# Reading an antibody interface through its mutations

The target is a Transcription factor MYC/MYB N-terminal domain-containing protein from Polarella glacialis, possibly a single domain of it: MAQADVEQACKESGACYAVYWGFDEAAKVLKPMAHFNPAERIAAVKAKTGKDDLFTTESYKFTMKPGEGSVGRTYASGEPSFFQDVDALPQDSFLRKDIAKQFGIVSIAMKPFGKGVLEVGSAVKWDVCDWASSQC

The starting binder is an antibody Fv: VH: EVKLVESGGGLVQPGGSLKLSCATSGFTFSRNSMYWVRQNSEKRLEWVAFIRVDGSEKFYADIVKGRFTISRDNAKNTLYLQMSRLKSEDTAMYYCTRFNPELIYYDDKLTRRGDWGQGTLVTVSA VL: DIQMTQTTSSLSASLGDRVTISCRASQDVYGILNWYQQKPDGTVKLLIFYAKYLQSGVPSRFSGSGSGTDYSLTISNLEQEDIATYFCQQFTGSSSTFGGGTKLEIL

All structures and binding outcomes here are computed predictions, not measurements. H: and L: mark the binder's heavy and light chains, each numbered sequentially; unprefixed residues are the target's.

Initially, CDR-H3 lies along the target's Ser81–Phe83 strand, making backbone hydrogen bonds to Phe82 and neighbouring Gln84. CDR-H2 meets Glu79, CDR-H1 reaches Asp130, and the light chain covers the helix bearing Arg73, Ala76 and Ser77. This design is the first incumbent, the best so far.

## Trial 1: H:I104S

H:Ile104 contacts Phe83 and pairs its backbone with Phe82 and Gln84. Would serine be preferred?

Prediction: No; binding is similar. Serine loses the Gln84 bond but retains the other contacts, suggesting that isoleucine's bulk is dispensable.

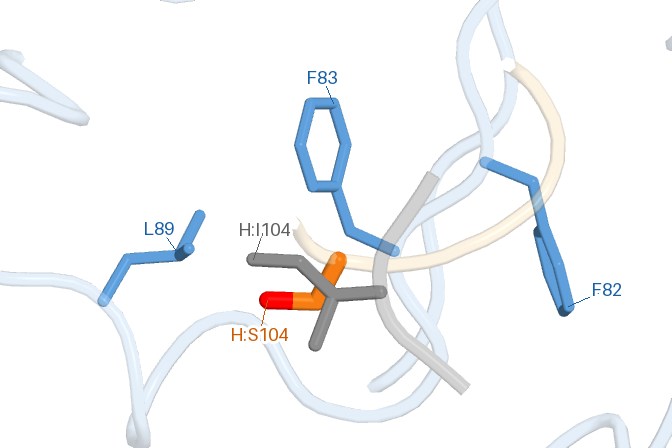
H:I104S beside Phe82 and Phe83, with the old side chain gray, the new orange and target residues blue. Throughout, dashed lines are the polar contacts of just the one model drawn; the text goes by what most predictions agree on, which may be fewer bonds.

## Trial 2: H:V53N, H:P101R, L:S94L

H:Val53 touches Ser133, H:Pro101 touches Glu79, and L:Ser94 hydrogen-bonds to Ser77 and Gly78. Does this variant outperform the incumbent?

Prediction: No, it greatly underperforms. No reliable binding arrangement emerges, so contacts cannot explain the decline.

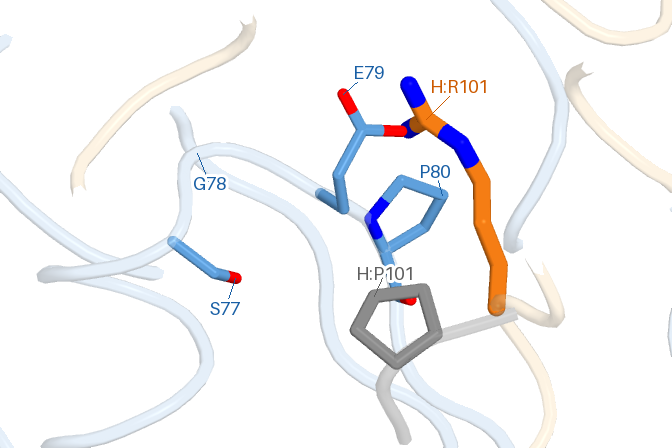
H:P101R near Glu79, overlaid on the earlier design's pose.

## Trial 3: H:R31H, H:L103I, H:Y105R

H:Arg31 salt-bridges Asp130, while H:Leu103 and H:Tyr105 lie against Phe82. Could these mutations cost some grip?

Prediction: No, the grip stays about the same. Histidine hydrogen-bonds to Asp130, and both Phe82 contacts disappear, so that packing seems expendable.

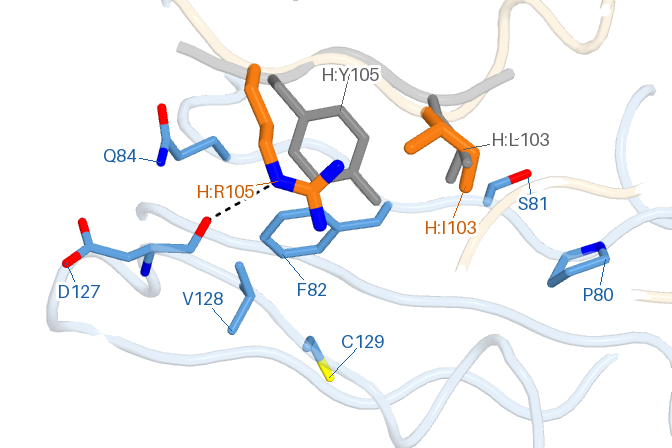
H:Y105R and H:L103I around Ser81, Phe82 and Gln84.

## Trial 4: H:E102N, H:I104R, H:T111P

H:Glu102 salt-bridges Arg73 and, like H:Ile104, bonds to Phe82's backbone. H:Thr111 makes no lasting contact. Might this variant bind more poorly?

Prediction: Yes, poorer binding is expected. Asparagine rests only against Ser81, and arginine merely grazes the strand. Lost backbone pairing is a plausible cause, though proline might also distort the loop.

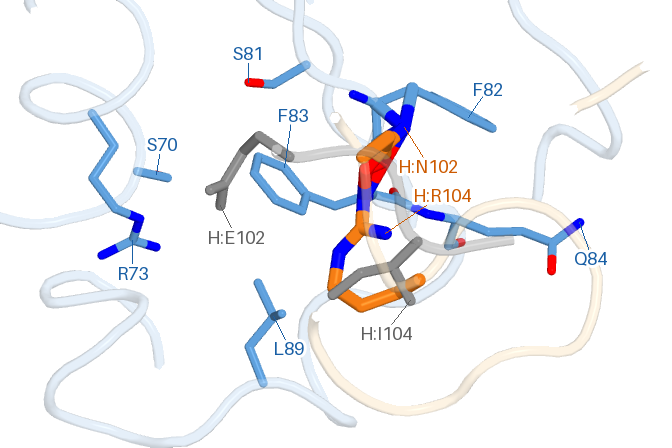
H:E102N and H:I104R near Arg73, Ser81 and Phe82.

## Trial 5: H:R31N

H:Arg31 touches Val128 and pairs with Asp130. Would asparagine be preferred?

Prediction: No; neither binds clearly better. Asparagine loses both contacts, suggesting they contribute little in this design.

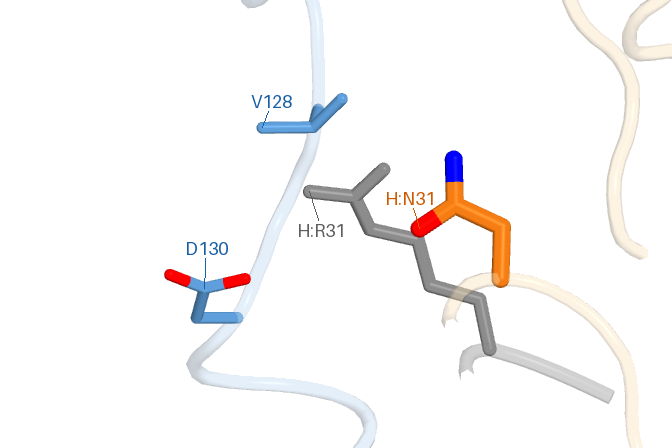
H:R31N beside Val128 and Asp130.

## Trial 6: H:R52K, L:Y50W, L:Y53T

H:Arg52 salt-bridges Glu79, L:Tyr50 leans on Arg73, and L:Tyr53 hydrogen-bonds to Asp92. Does this variant outperform the incumbent?

Prediction: No, it underperforms. Tryptophan adds packing against Phe83 and Ser93, but lysine loses Glu79 and threonine loses Asp92. The missing polar interactions may outweigh the larger ring.

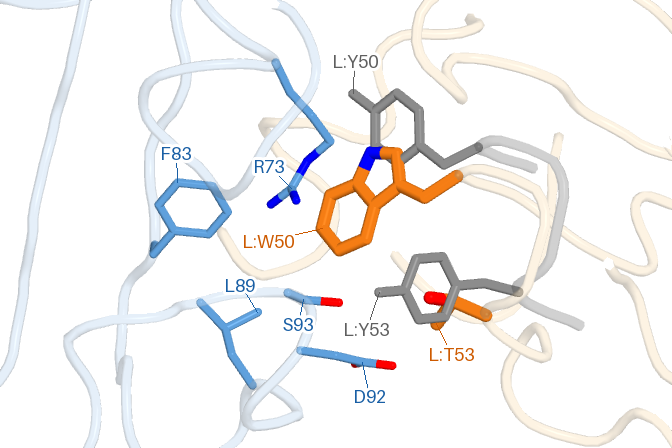
L:Y50W and L:Y53T near Arg73, Phe83 and Asp92.

## Trial 7: H:V53G, H:L103G, H:Y105T

H:Val53 touches Ser133, while H:Leu103 and H:Tyr105 cover Phe82. Could these smaller residues cost some grip?

Prediction: Yes, the grip loosens. All three positions lose their packing. Because trial 3 tolerates losing Phe82 packing, the additional losses or glycine's flexibility may be responsible.

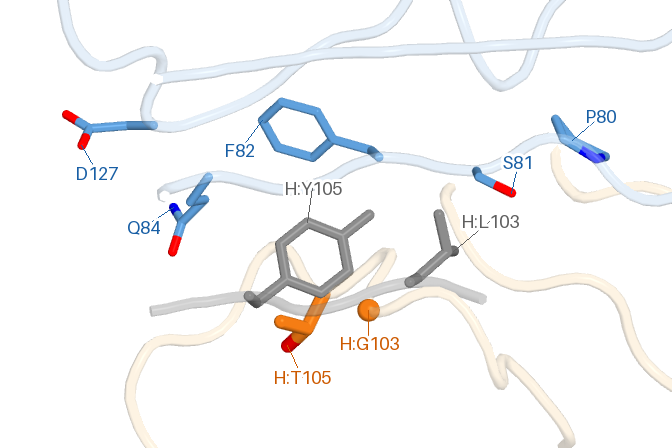
H:Y105T and H:L103G around Phe82 and Gln84.

## Trial 8: H:R31N, H:E102N, L:G93A

H:Arg31 pairs with Asp130, H:Glu102 with Arg73, and L:Gly93 with Ala76's backbone. Might this variant bind more poorly?

Prediction: No; binding should be similar. Both salt bridges go, but H:Asn102 keeps the Phe82 backbone bond and adds hydrogen bonds to Ser77 and Glu79. Alanine gains a backbone bond to Ser77. These additions may compensate.

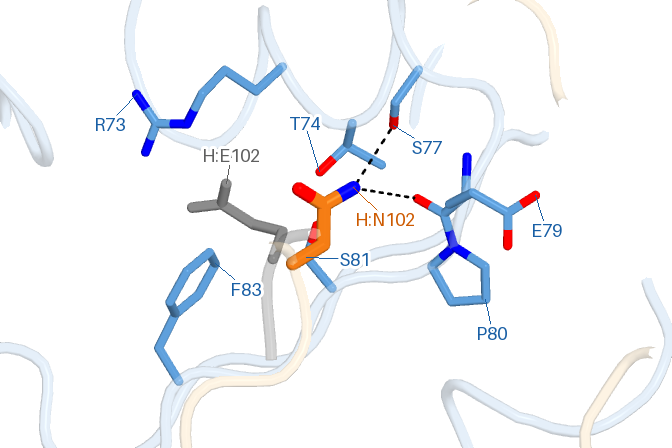
H:E102N among Arg73, Ser77 and Glu79.

## Trial 9: H:L103Y, H:I104G, H:Y106Q

H:Leu103 touches Ser81 and Phe82, H:Ile104 touches Phe83, and H:Tyr106 bonds to Gln84. Would this variant be preferred?

Prediction: No; they bind about equally. Tyrosine contacts Phe82, glutamine only brushes the target, and glycine retains the Phe82 backbone bond. That bond may matter more than the surrounding side chains.

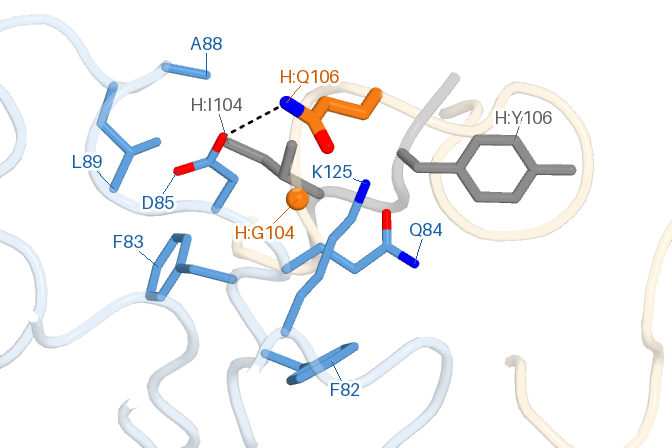
H:Y106Q and H:I104G along Phe82, Phe83 and Gln84.

## Trial 10: L:F91K

L:Phe91, in CDR-L3, only skims Ser77. Does the lysine variant outperform the incumbent?

Prediction: Yes, it outperforms and becomes the incumbent. Lysine's long, positively charged side chain reaches acidic Glu79. With no other mutation present, this salt bridge is the likely source of the gain.

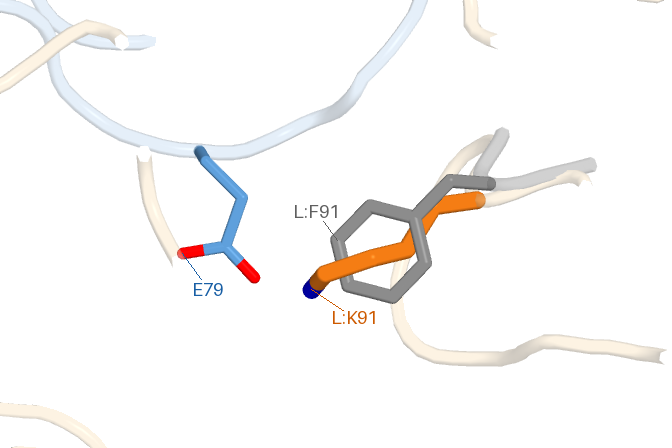
L:F91K beside Glu79.

## Trial 11: H:S30R, H:R52H, H:E102N

H:Ser30 has no stable partner, H:Arg52 pairs with Glu79, and H:Glu102 with Arg73. Could these mutations cost some grip?

Prediction: No, the grip tightens, and all three join L:F91K in the incumbent. H:Arg30 and neighbouring H:Arg31 salt-bridge Asp127, histidine rests on Pro80, and asparagine hydrogen-bonds to Ser81 while keeping Phe82. Charge pairing at Asp127 plausibly helps, and L:Lys91 may make H:Arg52 redundant, but no mutation's contribution is isolated.

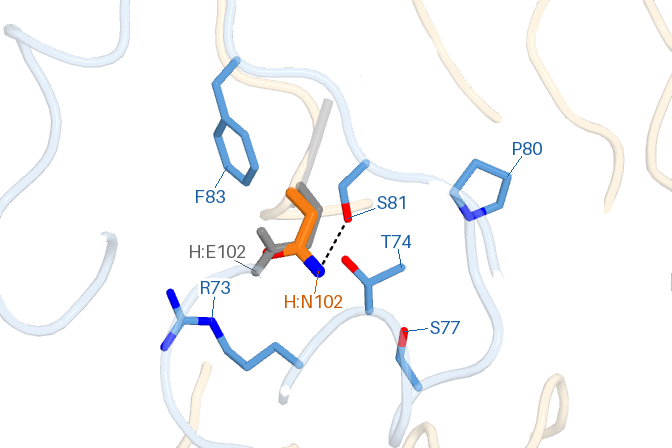
H:E102N among Arg73, Ser81 and Phe83.

## Trial 12: H:V53Q, H:F99R, H:I104Q

In this incumbent, H:Val53 and H:Phe99 lack stable contacts; H:Ile104 bonds to Phe82 and Gln84. Might this variant bind more poorly?

Prediction: Yes, poorer binding is expected. H:Gln53 bonds to Ser133 and H:Arg99 pairs with Glu79, but the binder shifts. Losing the Asp127 bridges and H:104's backbone bonds probably outweighs these gains.

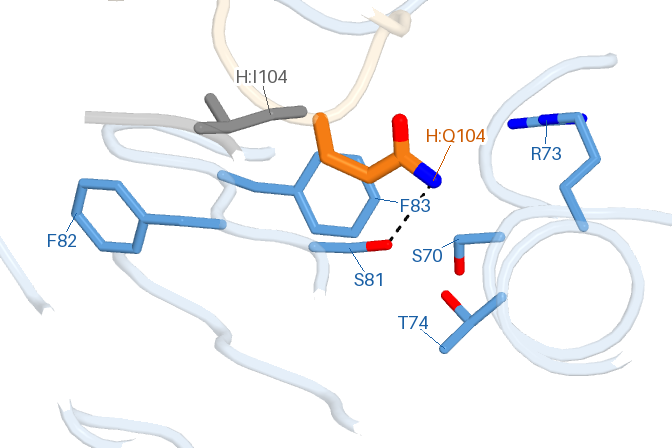
H:I104Q near Phe82 and Phe83, with the old binder overlaid on the new pose.

## Trial 13: H:R30K, H:Y35F, H:S56Y

H:Arg30 pairs with Asp127, H:Tyr35 hydrogen-bonds to Glu79, and H:Ser56 has no consistent contact. Would this variant be preferred?

Prediction: No, the incumbent should bind far better. Both Asp127 bridges vanish, phenylalanine lacks the hydroxyl that bonded Glu79, and H:Tyr56 scarcely reaches Gln135. Even conservative substitutions may break interactions that depend on precise geometry.

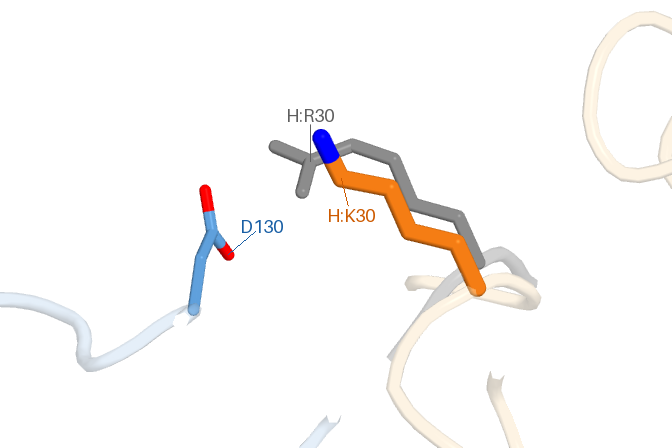
H:R30K near Asp130, with the old binder overlaid on the new pose.

## Trial 14: H:R30Y, L:Y30L, L:S94N

H:Arg30 pairs with Asp127, L:Tyr30 covers Pro66 and Ala76, and L:Ser94 bonds to Ser77 and Gly78. Does this variant outperform the incumbent?

Prediction: No, it underperforms. Leucine preserves the packing and H:Tyr30 bonds to Asp130, but asparagine disengages and the Asp127 bridges disappear. These polar losses are the likelier explanation.

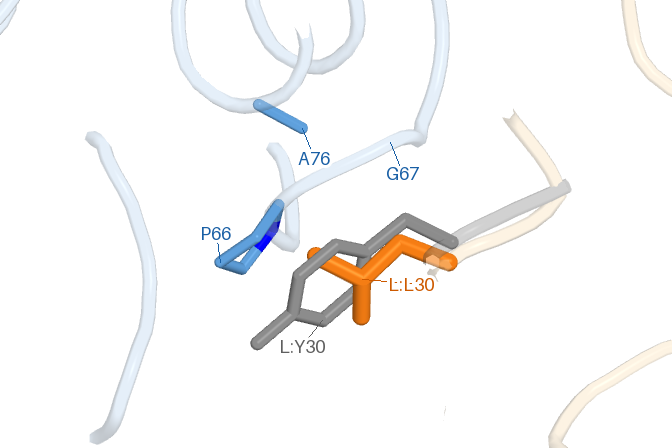
L:Y30L beside Pro66 and Ala76.

## Trial 15: H:R30P, H:D54Y, H:F59R

H:Arg30 pairs with Asp127, H:Asp54 sits against like-charged Asp130, and H:Phe59 grazes Gly78. Could these mutations cost some grip?

Prediction: Yes, the grip loosens. Tyrosine removes the like-charge pairing, but none of the new residues engages firmly. Losing both Asp127 bridges probably outweighs any relief.

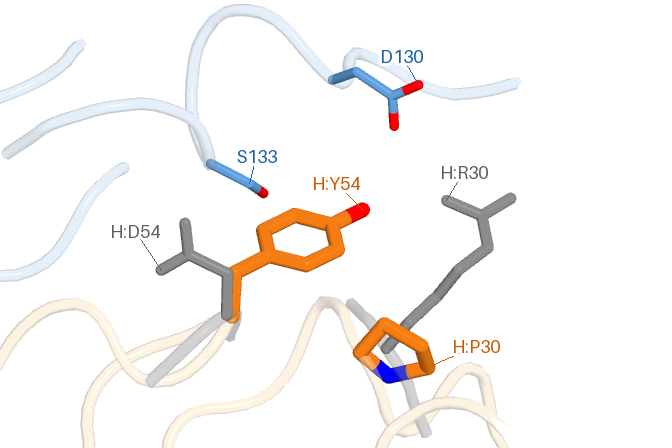
H:D54Y and H:R30P near Asp130 and Ser133, with the old binder overlaid on the new pose.

## Trial 16: H:D54N, H:I104Y, L:K91Y

H:Asp54 adjoins Asp130, H:Ile104 contacts Phe83 and Leu89, and L:Lys91 salt-bridges Glu79. Might this variant bind more poorly?

Prediction: Yes, much poorer binding is expected. H:Tyr104 preserves isoleucine's contacts, while asparagine only skims Ser133 and Ser134. L:Tyr91 offers Glu79 a neutral hydrogen bond, and the Asp127 bridges disappear. Lost charge pairing at both sites likely contributes.

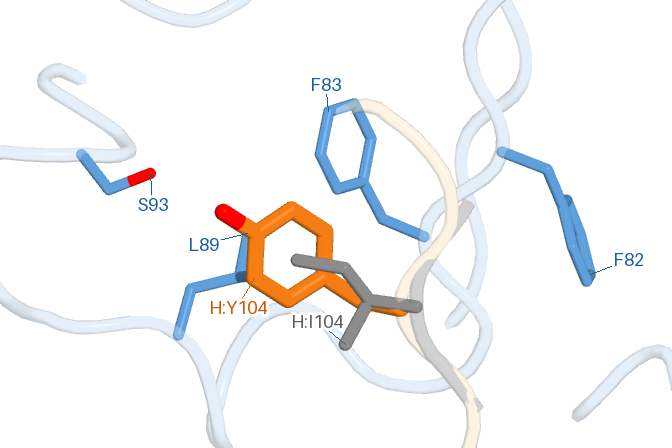
H:I104Y beside Phe83 and Leu89.

## What the target wants

The best design comes from trial 11 and carries L:F91K, H:S30R, H:R52H and H:E102N: VH: EVKLVESGGGLVQPGGSLKLSCATSGFTFRRNSMYWVRQNSEKRLEWVAFIHVDGSEKFYADIVKGRFTISRDNAKNTLYLQMSRLKSEDTAMYYCTRFNPNLIYYDDKLTRRGDWGQGTLVTVSA VL: DIQMTQTTSSLSASLGDRVTISCRASQDVYGILNWYQQKPDGTVKLLIFYAKYLQSGVPSRFSGSGSGTDYSLTISNLEQEDIATYFCQQKTGSSSTFGGGTKLEIL

It is predicted to bind far better than the start, with moderate confidence in its modelled interface.

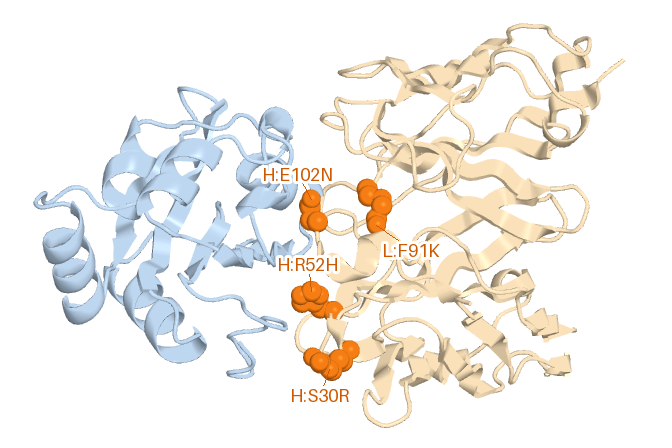
The final complex, with the target pale blue, the binder pale orange and mutated side chains as orange spheres.

The predictions favor positive side chains at two acidic sites: L:Lys91 at Glu79, supported by H:Tyr35's hydroxyl, and H:Arg30 with H:Arg31 at Asp127. Only the lysine's benefit is isolated. They also favor backbone pairing from H:102 and H:104 to Phe82, which several side chains permit, and appear to favor a small serine at L:94 and a hydrogen-bonding tyrosine at L:53.

Combined mutations suggest avoiding changes that break those salt bridges, unpair the strand, or replace several packing residues with glycine. Extra contacts elsewhere are not predicted to make up for such losses.